The target is WD repeat-containing protein 55 homolog, from Neoptera.

Target sequence: MKPFEVKEVHVYNLNGTSLSEKCVCEHLGPVTDCAFSPDGNYLVASDANRKVICYKVPEFEPAHNKEWGFHNARVNCVAWSPNSVQVASGSLDTTIIIWSVLHPAKHTIIKNAHPQSQITRLVWLDDETLVSVGQDCNTKIWDITPIS

Starting binder: RRRRRRRRRRLRIEIDIDDNGNPEVVVVYLDDDEDLPPLPPEVVRHVLDFVRRRRRRRRGRRRRIRIYVDDDYVAFFVRR

Structure prediction before any mutation:
Amino acid sequence: MKPFEVKEVHVYNLNGTSLSEKCVCEHLGPVTDCAFSPDGNYLVASDANRKVICYKVPEFEPAHNKEWGFHNARVNCVAWSPNSVQVASGSLDTTIIIWSVLHPAKHTIIKNAHPQSQITRLVWLDDETLVSVGQDCNTKIWDITPIS
Amino acid sequence: RRRRRRRRRRLRIEIDIDDNGNPEVVVVYLDDDEDLPPLPPEVVRHVLDFVRRRRRRRRGRRRRIRIYVDDDYVAFFVRR
């Protein structure tokens, strides 16, 4: 029997109201957030070990071999762009990073997005517009150039 | 007319587990304009059974479970 630990995302198949075990996605630090992409092809998860991992549905294996780990502190939140191509992650390190499933080796860093404040929530308004909220209760809007 | 699957239904549920292991639903998020079914009872039962099997008290620590429901899958993790 394995204790349920904070470093795991548990995935179950849902068939109507019936559940069956599918898999466990393991992280090296406590999981902090996750989200299914709008198109259903991915599940992304963030953790306290400064990583974001994108899992390909339905296998729930890493979607690519590139490391999404350029945050310098705990990652607090993740959010998918509506077209399911880009992920925004927000961190205790005050930065936002934009990742792409189409170009996983590339990323955009918004340094000091909320100066002296960790990022607590991210919401995309459309494929090129991101809203961030900091622990300082400030709300900011960002124009995001799609990673190409 | 609009396709039902233009945006997948996503349901985010947060459940607090108090010091006695009793669950309390704290937050439900819907990101689709479609009526969603209530939290699947099997998910609730599984989470409650998990908590009960792990009933060791944690010096007053609370446990919070986030549950994400998609059309075909449920994903959850424990915070704290």
């Amino acid at each position: 029997m394995k204790p349920f630990e904070v470093k795991e995302v548990h995935v179950y198949n849902l068939n109507g109201t019936s559940l069956s075990e599918k898999c466990v996605c393991e992280h090296l630090g406590p999981v902090t957030d996750c989200a299914f992409s709008p198109d259903g092809n991915y599940l992304v998860a963030s953790d306290a070990n400064r990583k974001v991992i994108c899992y390909k549905v339905p296998e729930f294996e890493p979607a690519h071999n590139k490391e999404w780990g350029f945050h310098n502190a705990r990652v607090n939140c993740v959010a998918w762009s509506p077209n399911s191509v880009q992920v925004a992650s927000g961190s205790l390190d005050t930065t936002i990073i934009i990742w792409s499933v189409l170009h996983p080796a590339k990323h955009t860093i918004i340094k000091n997005a909320h100066p002296q404040s960790q990022i607590t929530r991210l919401v995309w308004l459309d494929d090129e517009t991101l809203v961030s909220v900091g622990q300082d209760c400030n709300t900011k809007i960002w124009d995001i150039t799609p990673i190409s | 007319r609009r396709r039902r699957r233009r945006r997948r239904r996503r349901l985010r549920i947060e459940i607090d587990i108090d010091d006695n292991g009793n669950p309390e639903v704290v937050v439900v998020y819907l990101d689709d304009d479609e009526d969603l079914p209530p939290l699947p009872p099997e998910v609730v039962r599984h989470v409650l059974d998990f908590v009960r099997r792990r009933r060791r008290r944690r010096r007053g620590r609370r446990r919070r479970i986030r549950i994400y429901v998609d059309d075909d899958y449920v994903a959850f993790f424990v915070r704290r």

All structures and outcomes here are computed rather than measured, so real binding may differ.

## Round 1: D70F/A75M/F76Y

In silico, the D70F/A75M/F76Y variant's affinity declines relative to the starting binder, which remains the working design. On the binder's fourth strand, Ala75 sits against target Phe36 and Leu43; the longer Met75 also reaches Val9, Val11 and Cys34. Tyr76 keeps Phe76's backbone hydrogen bond to target His10, and loop residue Phe70 adds target Gly40 to the Phe36 contact of Asp70. However, binder Tyr68 leaves Phe36, and Arg8 loses packing against target Asp39 and Gly40. The added bulk may displace neighbors, though no single swap can be blamed.

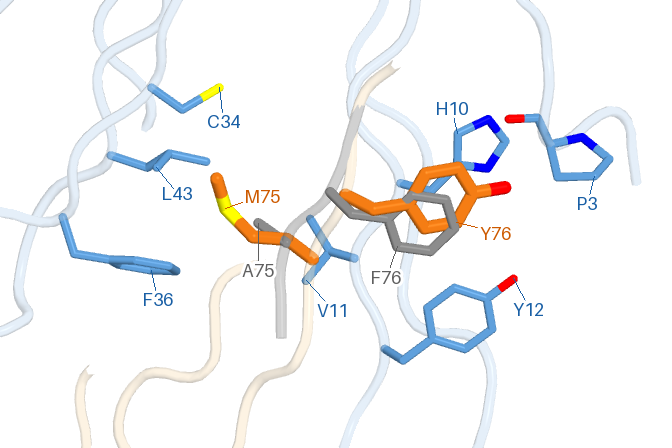
A75M and F76Y, with old side chains gray, new ones orange and target residues blue, including His10, Tyr12, Phe36 and Leu43. The close-ups each come from a single predicted structure, whose polar contacts are dashed; the discussion ignores those that don't recur across predictions.

## Round 2: Y29F/R80E

After Y29F/R80E, the binder is predicted to hold the target about as tightly as the working design does, and neither swap is kept. Tyr29, on the second strand, has no stable contact, and Phe29 only grazes target Arg121. The binder's last residue brushes target Val6 as either arginine or glutamate, which may explain why reversing its charge matters little.

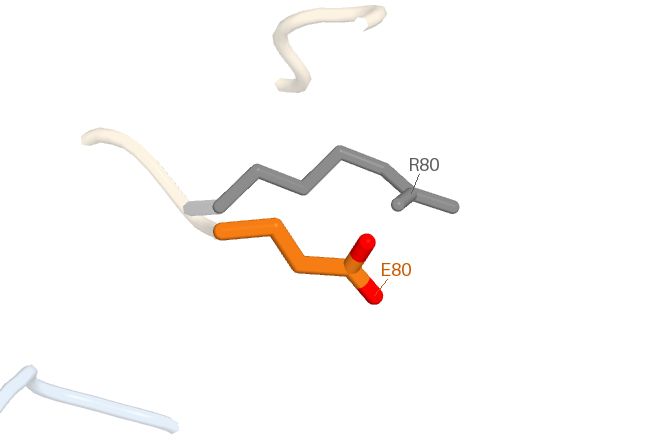
R80E, with no target residue near enough to draw.

## Round 3: R7K/V43K

The predicted effect of R7K/V43K on binding is detrimental, so the pair is dropped. Binder loop position 7 has no lasting contact either way. In the helix, Val43 rests on target Leu19, whereas Lys43 merely skims Gly16. Trading a hydrophobic contact for a flexible, charged side chain is the likelier cost.

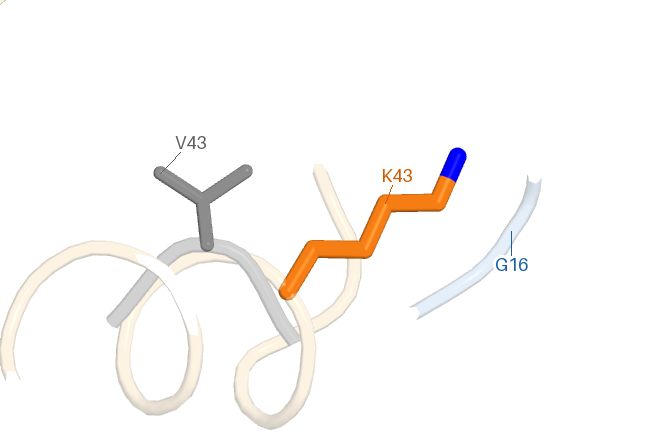
V43K near target Gly16, with the old binder overlaid on the new pose.

## Round 4: R54K/R80Y

The R54K/R80Y variant's computed affinity is on par with the working design, which stays. Helix residue Arg54 only brushes target Met1, while Lys54 lies against Phe4 and Val6. Tyr80 replaces a glancing contact with packing on target Glu5, Val6 and Pro30, plus a hydrogen bond to the Val6 backbone. These extra contacts bring no evident benefit.

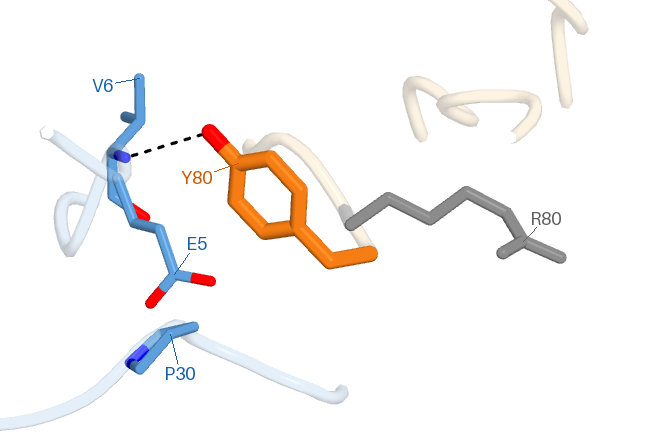
R80Y with target Glu5, Val6 and Pro30.

## Round 5: V43N/V78P/R80A

After V43N/V78P/R80A, the binder is expected to hold on far more loosely, and the swaps are discarded. It cannot be placed reliably on the target, so its new contacts are unknown. Asn43 puts a polar group where valine met target Leu19. Val78 and Arg80 only graze target Val6, but proline lacks a backbone NH and could distort the fourth strand, which pairs with the target.

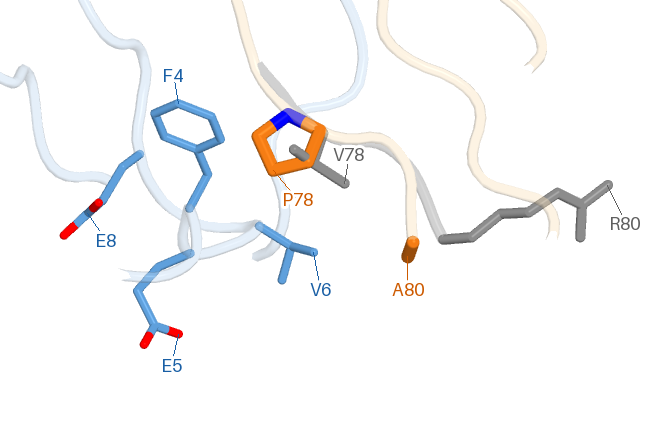
V78P and R80A with target Phe4, Glu5, Val6 and Glu8.

## Round 6: V26I/V78M

The modelled effect of V26I/V78M on binding is favorable, and this becomes the working design. Second-strand position 26 makes no stable target contact before or after. Met78 lightly touches target Phe4 and Val31 as well as the Val6 that valine reached. The binder's helix also changes partners: Val43 moves from target Leu19 to Leu14, His46 hydrogen-bonds to the Thr17 backbone, and Phe50 meets Tyr12. The gain may therefore be indirect, and it comes despite looser contact between binder Asp70 and target Phe36.

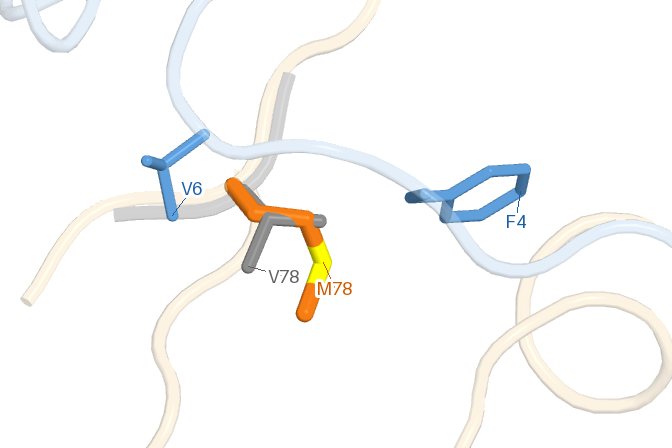
V78M with target Phe4 and Val6.

## Round 7: H46F/R54E/R63Y

In silico, affinity declines with H46F/R54E/R63Y, leaving the working design unchanged. Phe46 contacts target Met1, Tyr12 and Leu19, but its ring cannot make histidine's hydrogen bond to Thr17. Glu54 gives up most of arginine's packing on target Met1 and Phe4, and binder Phe50 shifts from Tyr12 and Leu19 to Phe4. Third-strand position 63 has no steady contact either way, although it could act through the fold.

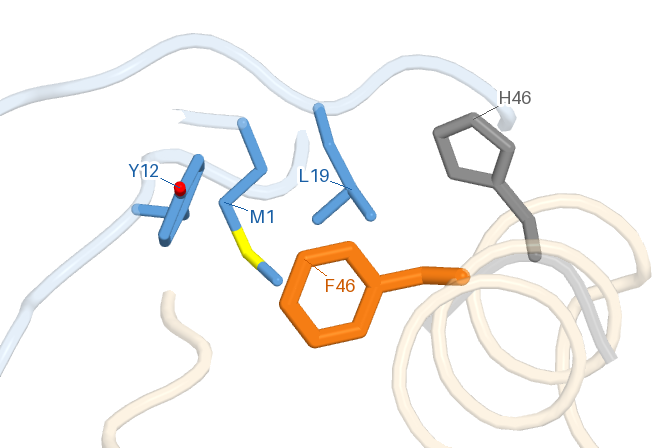
H46F with target Met1, Tyr12 and Leu19, the old binder overlaid on the new pose.

## Round 8: R8N/V74L/F77L

After R8N/V74L/F77L, the predicted grip is far looser, with no dependable pose, and nothing is kept. Loop residue Arg8 only skims target Asp39 and Gly40, but the fourth-strand residues are well engaged: Val74 against target Leu14 and Leu19, and Phe77 against Val9 and Val31 through Cys34. Leucine preserves hydrophobicity at both sites, so shape may be what matters.

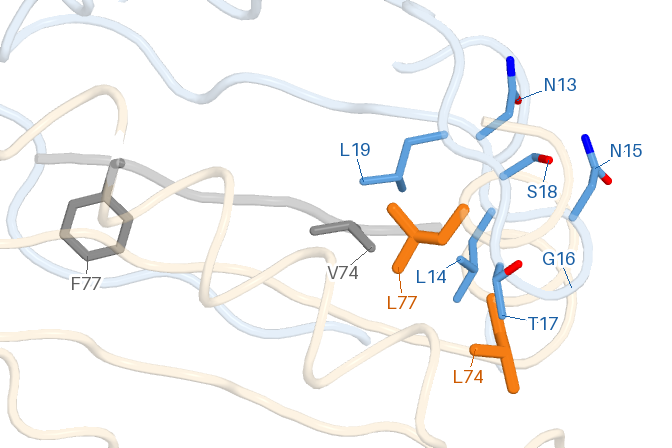
F77L and V74L with target Asn13 through Leu19, the variant overlaid on the earlier pose.

## Round 9: R7E/H46F

The computed effect of R7E/H46F on binding is strongly detrimental, and both swaps are dropped. Glu7 loses arginine's faint contact with target Pro38, and its charge may be unwelcome near target Asp39. Phe46 sits on target Tyr12 and Leu19 without the Thr17 hydrogen bond, while binder Phe50 loses those same two partners. The two rings may be competing for one surface.

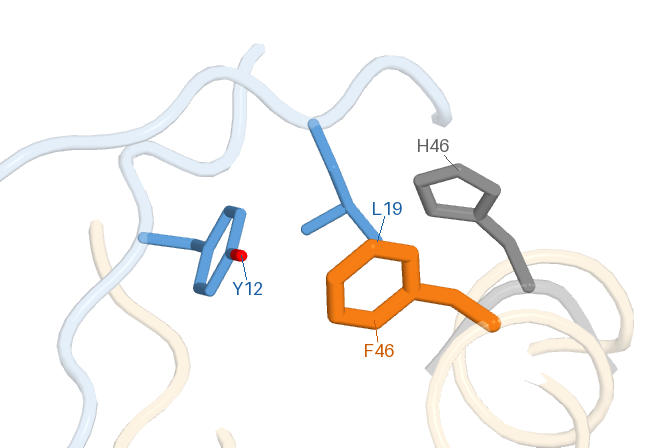
H46F with target Tyr12 and Leu19, the old binder overlaid on the new pose.

## Round 10: F50D/F77M

The F50D/F77M variant's modelled affinity falls far below that of the working design, which stands. No trustworthy pose emerges, so only the old contacts offer clues. Asp50 puts a charge where the helix met target Tyr12 and Leu19, and Met77 replaces the flat ring lying across target Val31 through Cys34 with a flexible chain. Either could be costly.

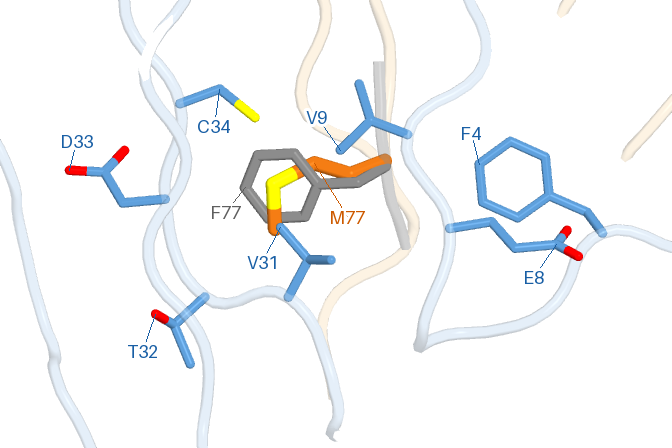
F77M with target residues including Val9 and Val31 through Cys34.

## Round 11: D70V/D71Y/R79Y

After D70V/D71Y/R79Y, the binder is predicted to hold on much more loosely, and the set is rejected. Val70 firms up a light contact with target Phe36, Tyr71 grazes Leu14 as aspartate did, and Tyr79 brushes Val31 while removing a positive charge near target Arg74. These look harmless locally, but binder His46 switches its hydrogen bond from target Thr17 to Tyr12, and Phe50 leaves Tyr12. Aspartates often stabilize turns, so replacing two may unsettle the loop before the fourth strand.

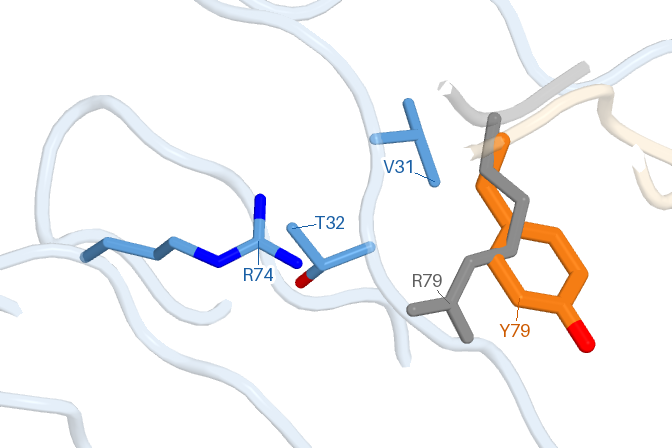
R79Y with target Val31, Thr32 and Arg74.

## Round 12: H46F/R54E/R79Q

The predicted effect of H46F/R54E/R79Q on binding is favorable, and all three swaps enter the working design. Phe46 keeps target Leu19 but loses Thr17, and Glu54 loses Met1 and Phe4. Binder Glu42 gains target Leu14 and hydrogen bonds to the Asn15 and Gly16 backbones. On the fourth strand, neutral Gln79 lightly touches target Val31, Thr32 and Arg74, where Arg79 faced a like charge.

Round 7 has the same helix swaps with R63Y instead, so relieving repulsion plausibly helps, though keeping Arg63 may too. Tyr79 also removes the charge in round 11, where its bulk or the loop swaps may outweigh that relief.

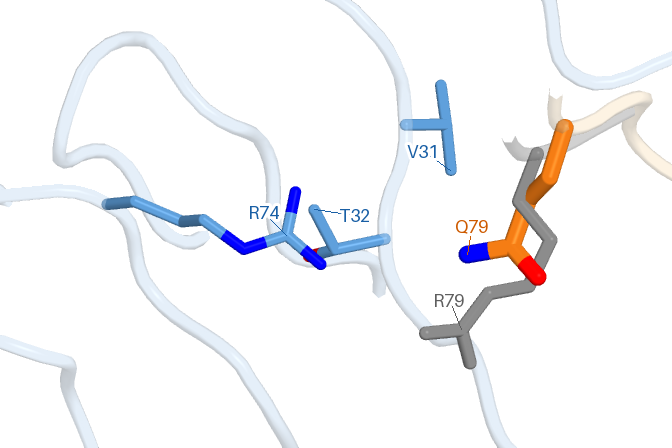
R79Q with target Val31, Thr32 and Arg74.

## Round 13: V25R/R63Y/D70V

In silico, the V25R/R63Y/D70V variant's affinity declines, and it is set aside. Binder strand positions 25 and 63 have no stable target contact before or after, and Val70 meets target Phe36 just as Asp70 does. Further away, binder Glu42 loses its hydrogen bonds to target Asn15 and Gly16. New bonds from Arg8 and Arg10 to the target's Asp39 and Ser37 backbones apparently do not compensate.

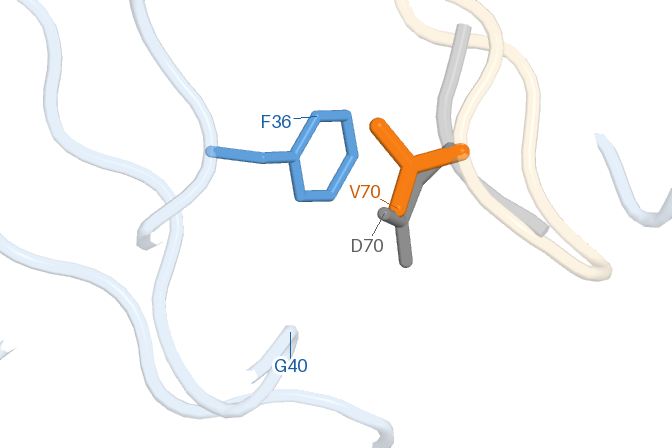
D70V with target Phe36 and Gly40.

## Round 14: P40A/R63Y/D70V

After P40A/R63Y/D70V, the expected hold is far looser, so the working design stays. Val70 keeps target Phe36, but loop residue Ala40 loses proline's contact with Leu14. Binder Glu42 also loses Leu14, along with its bonds to Asn15 and Gly16. Having P40A in place of round 13's V25R deepens the decline, suggesting that the rigid proline both covers Leu14 and positions the nearby helix.

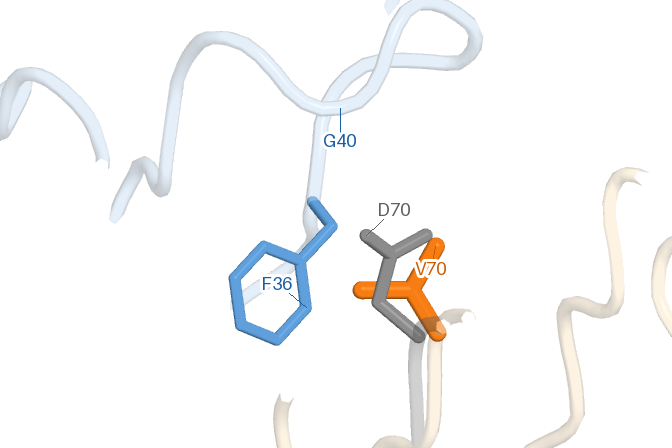
D70V beside target Phe36 and Gly40.

## Round 15: Y68L/D70V

The modelled effect of Y68L/D70V on binding is detrimental, and neither swap is retained. On the third strand, Leu68 preserves packing against target Cys34 and Phe36 but lacks tyrosine's hydroxyl for bonding to Asp33. Binder Arg12 forms a salt bridge with that aspartate instead. Val70 still rests on Phe36, while binder Glu42 again loses its bonds to the target backbone. This round alone cannot separate the two swaps.

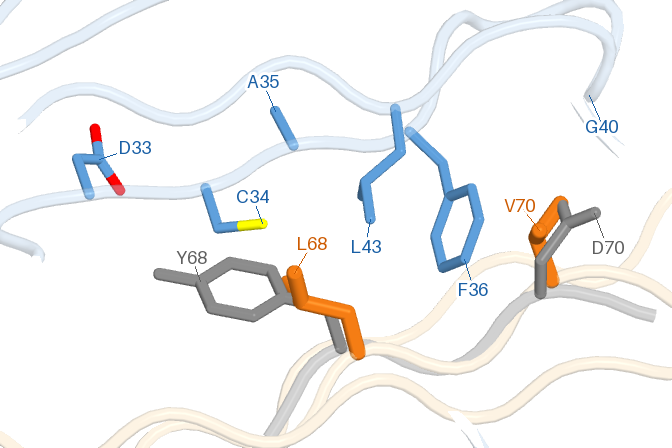
Y68L and D70V with target residues including Asp33, Cys34 and Phe36.

## Round 16: R1Q/E42A/M78V

The R1Q/E42A/M78V variant's computed affinity improves, making it the working design. Binder position 1 stays off the interface. Ala42 retains only target Thr17 and Ser18 from glutamate's broad footprint, and neighboring Val43 regains Leu14. Position 78 returns to valine, adding target Val6 to methionine's Phe4 contact.

Alanine suits helices and valine suits strands, which may contribute. The gain comes without Glu42's hydrogen bonds, so their loss is a doubtful explanation for the preceding declines.

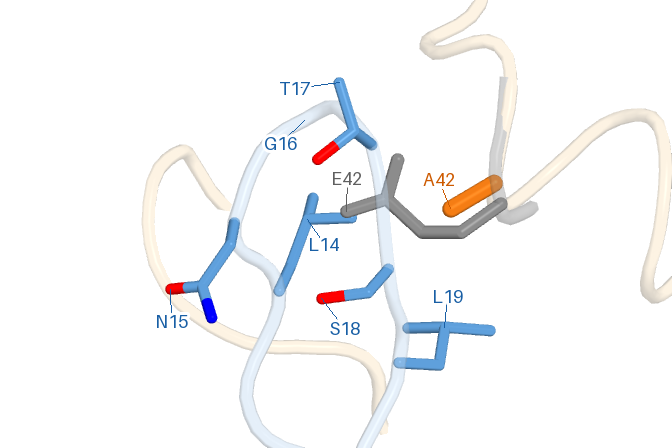
E42A with target Leu14 through Leu19.

## Round 17: R58G/D70V

After R58G/D70V, the binder is predicted to hold on more loosely, and the pair is dropped. Loop position 58 has no lasting contact in either form, though glycine may add flexibility. Val70 keeps aspartate's contact with target Phe36, but binder Arg10 and Tyr73 both lose their packing on that ring. Valine may disturb how its neighbors surround it.

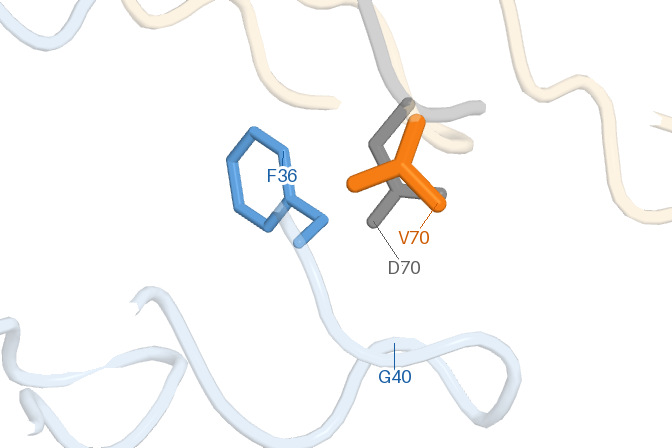
D70V near target Phe36 and Gly40.

## Round 18: L48I/Y68L/D71G

The expected effect of L48I/Y68L/D71G on binding is neutral, so the working design is unchanged. Helix position 48 remains off the interface, and Gly71 grazes target Leu14 as Asp71 does. Leu68 loses the hydrogen bond to target Asp33 but covers Cys34, Ala35 and Phe36, while binder Arg66 forms a possibly compensating salt bridge with Asp33. This tolerance points toward D70V as the problem in round 15.

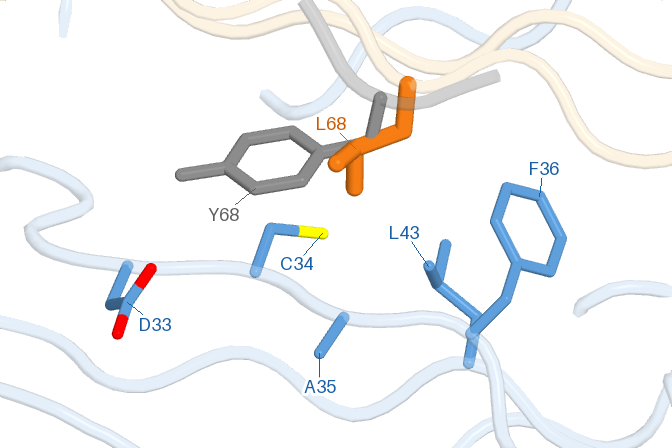
Y68L with target Asp33 through Phe36, and Leu43.

## Round 19: P40A/D70V

In silico, affinity declines sharply with P40A/D70V, and the swaps are discarded. Ala40 again loses target Leu14, although binder Leu39 picks up that contact. Val70 stays on target Phe36, but binder Arg10 loses both its packing and its hydrogen bond there. The drop exceeds that of R58G/D70V, again suggesting a role for Pro40.

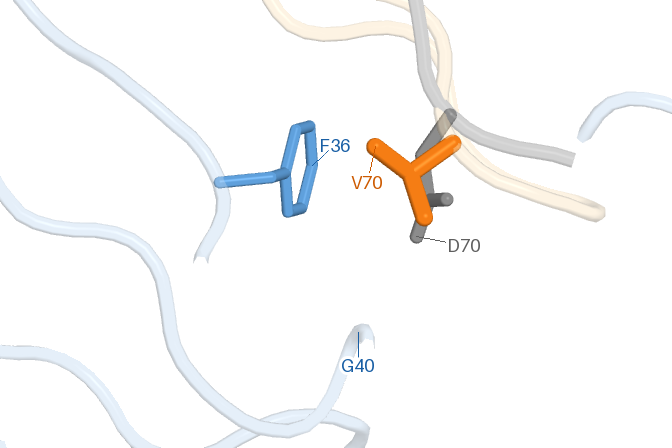
D70V alongside target Phe36 and Gly40.

## The resulting design

The best design comes from round 16 and is predicted to bind far better than the start, with a confidently modelled interface. It carries R1Q/V26I/E42A/H46F/R54E/R79Q, position 78 having reverted to valine.

Final sequence: QRRRRRRRRRLRIEIDIDDNGNPEVIVVYLDDDEDLPPLPPAVVRFVLDFVRRERRRRRGRRRRIRIYVDDDYVAFFVQR

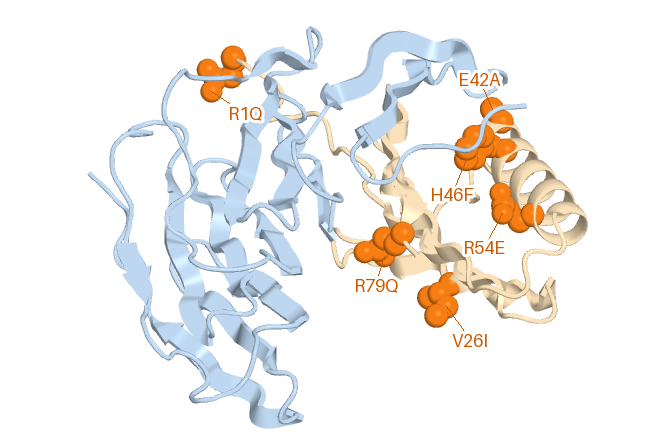
The final complex, with the target pale blue, the binder pale orange and side chains that differ from the start as orange spheres.

## What this target wants

The predictions favor a binder that pairs backbone to backbone with a target strand, through Asp72, Val74 and Phe76 bonding to target Leu14, Tyr12 and His10, respectively. Along this stretch, the best design has aromatic rings at 73, 76 and 77 and compact hydrophobic residues at 74, 75 and 78. Tyr73 and Ala75 meet target Phe36, and Phe77 covers target Val31 through Cys34. Binder Arg10, Tyr68 and Asp70 also gather around Phe36, with leucine tolerated at 68 in one combination.

At target Leu14 and Leu19, the predictions favor proline at binder position 40 and hydrophobic valine at 43, while phenylalanine at 46 depends on its accompanying swaps. Near target Arg74, neutral glutamine at 79 appears preferable to arginine.

They disfavor variants with polar or charged residues at binder positions 43 or 50, proline in the pairing strand, or replacements for Pro40, Asp70 or Phe77. Every variant lacking Asp70 fares worse, although its direct contacts do not explain why. Because the swaps always come in groups, each of these preferences remains an inference.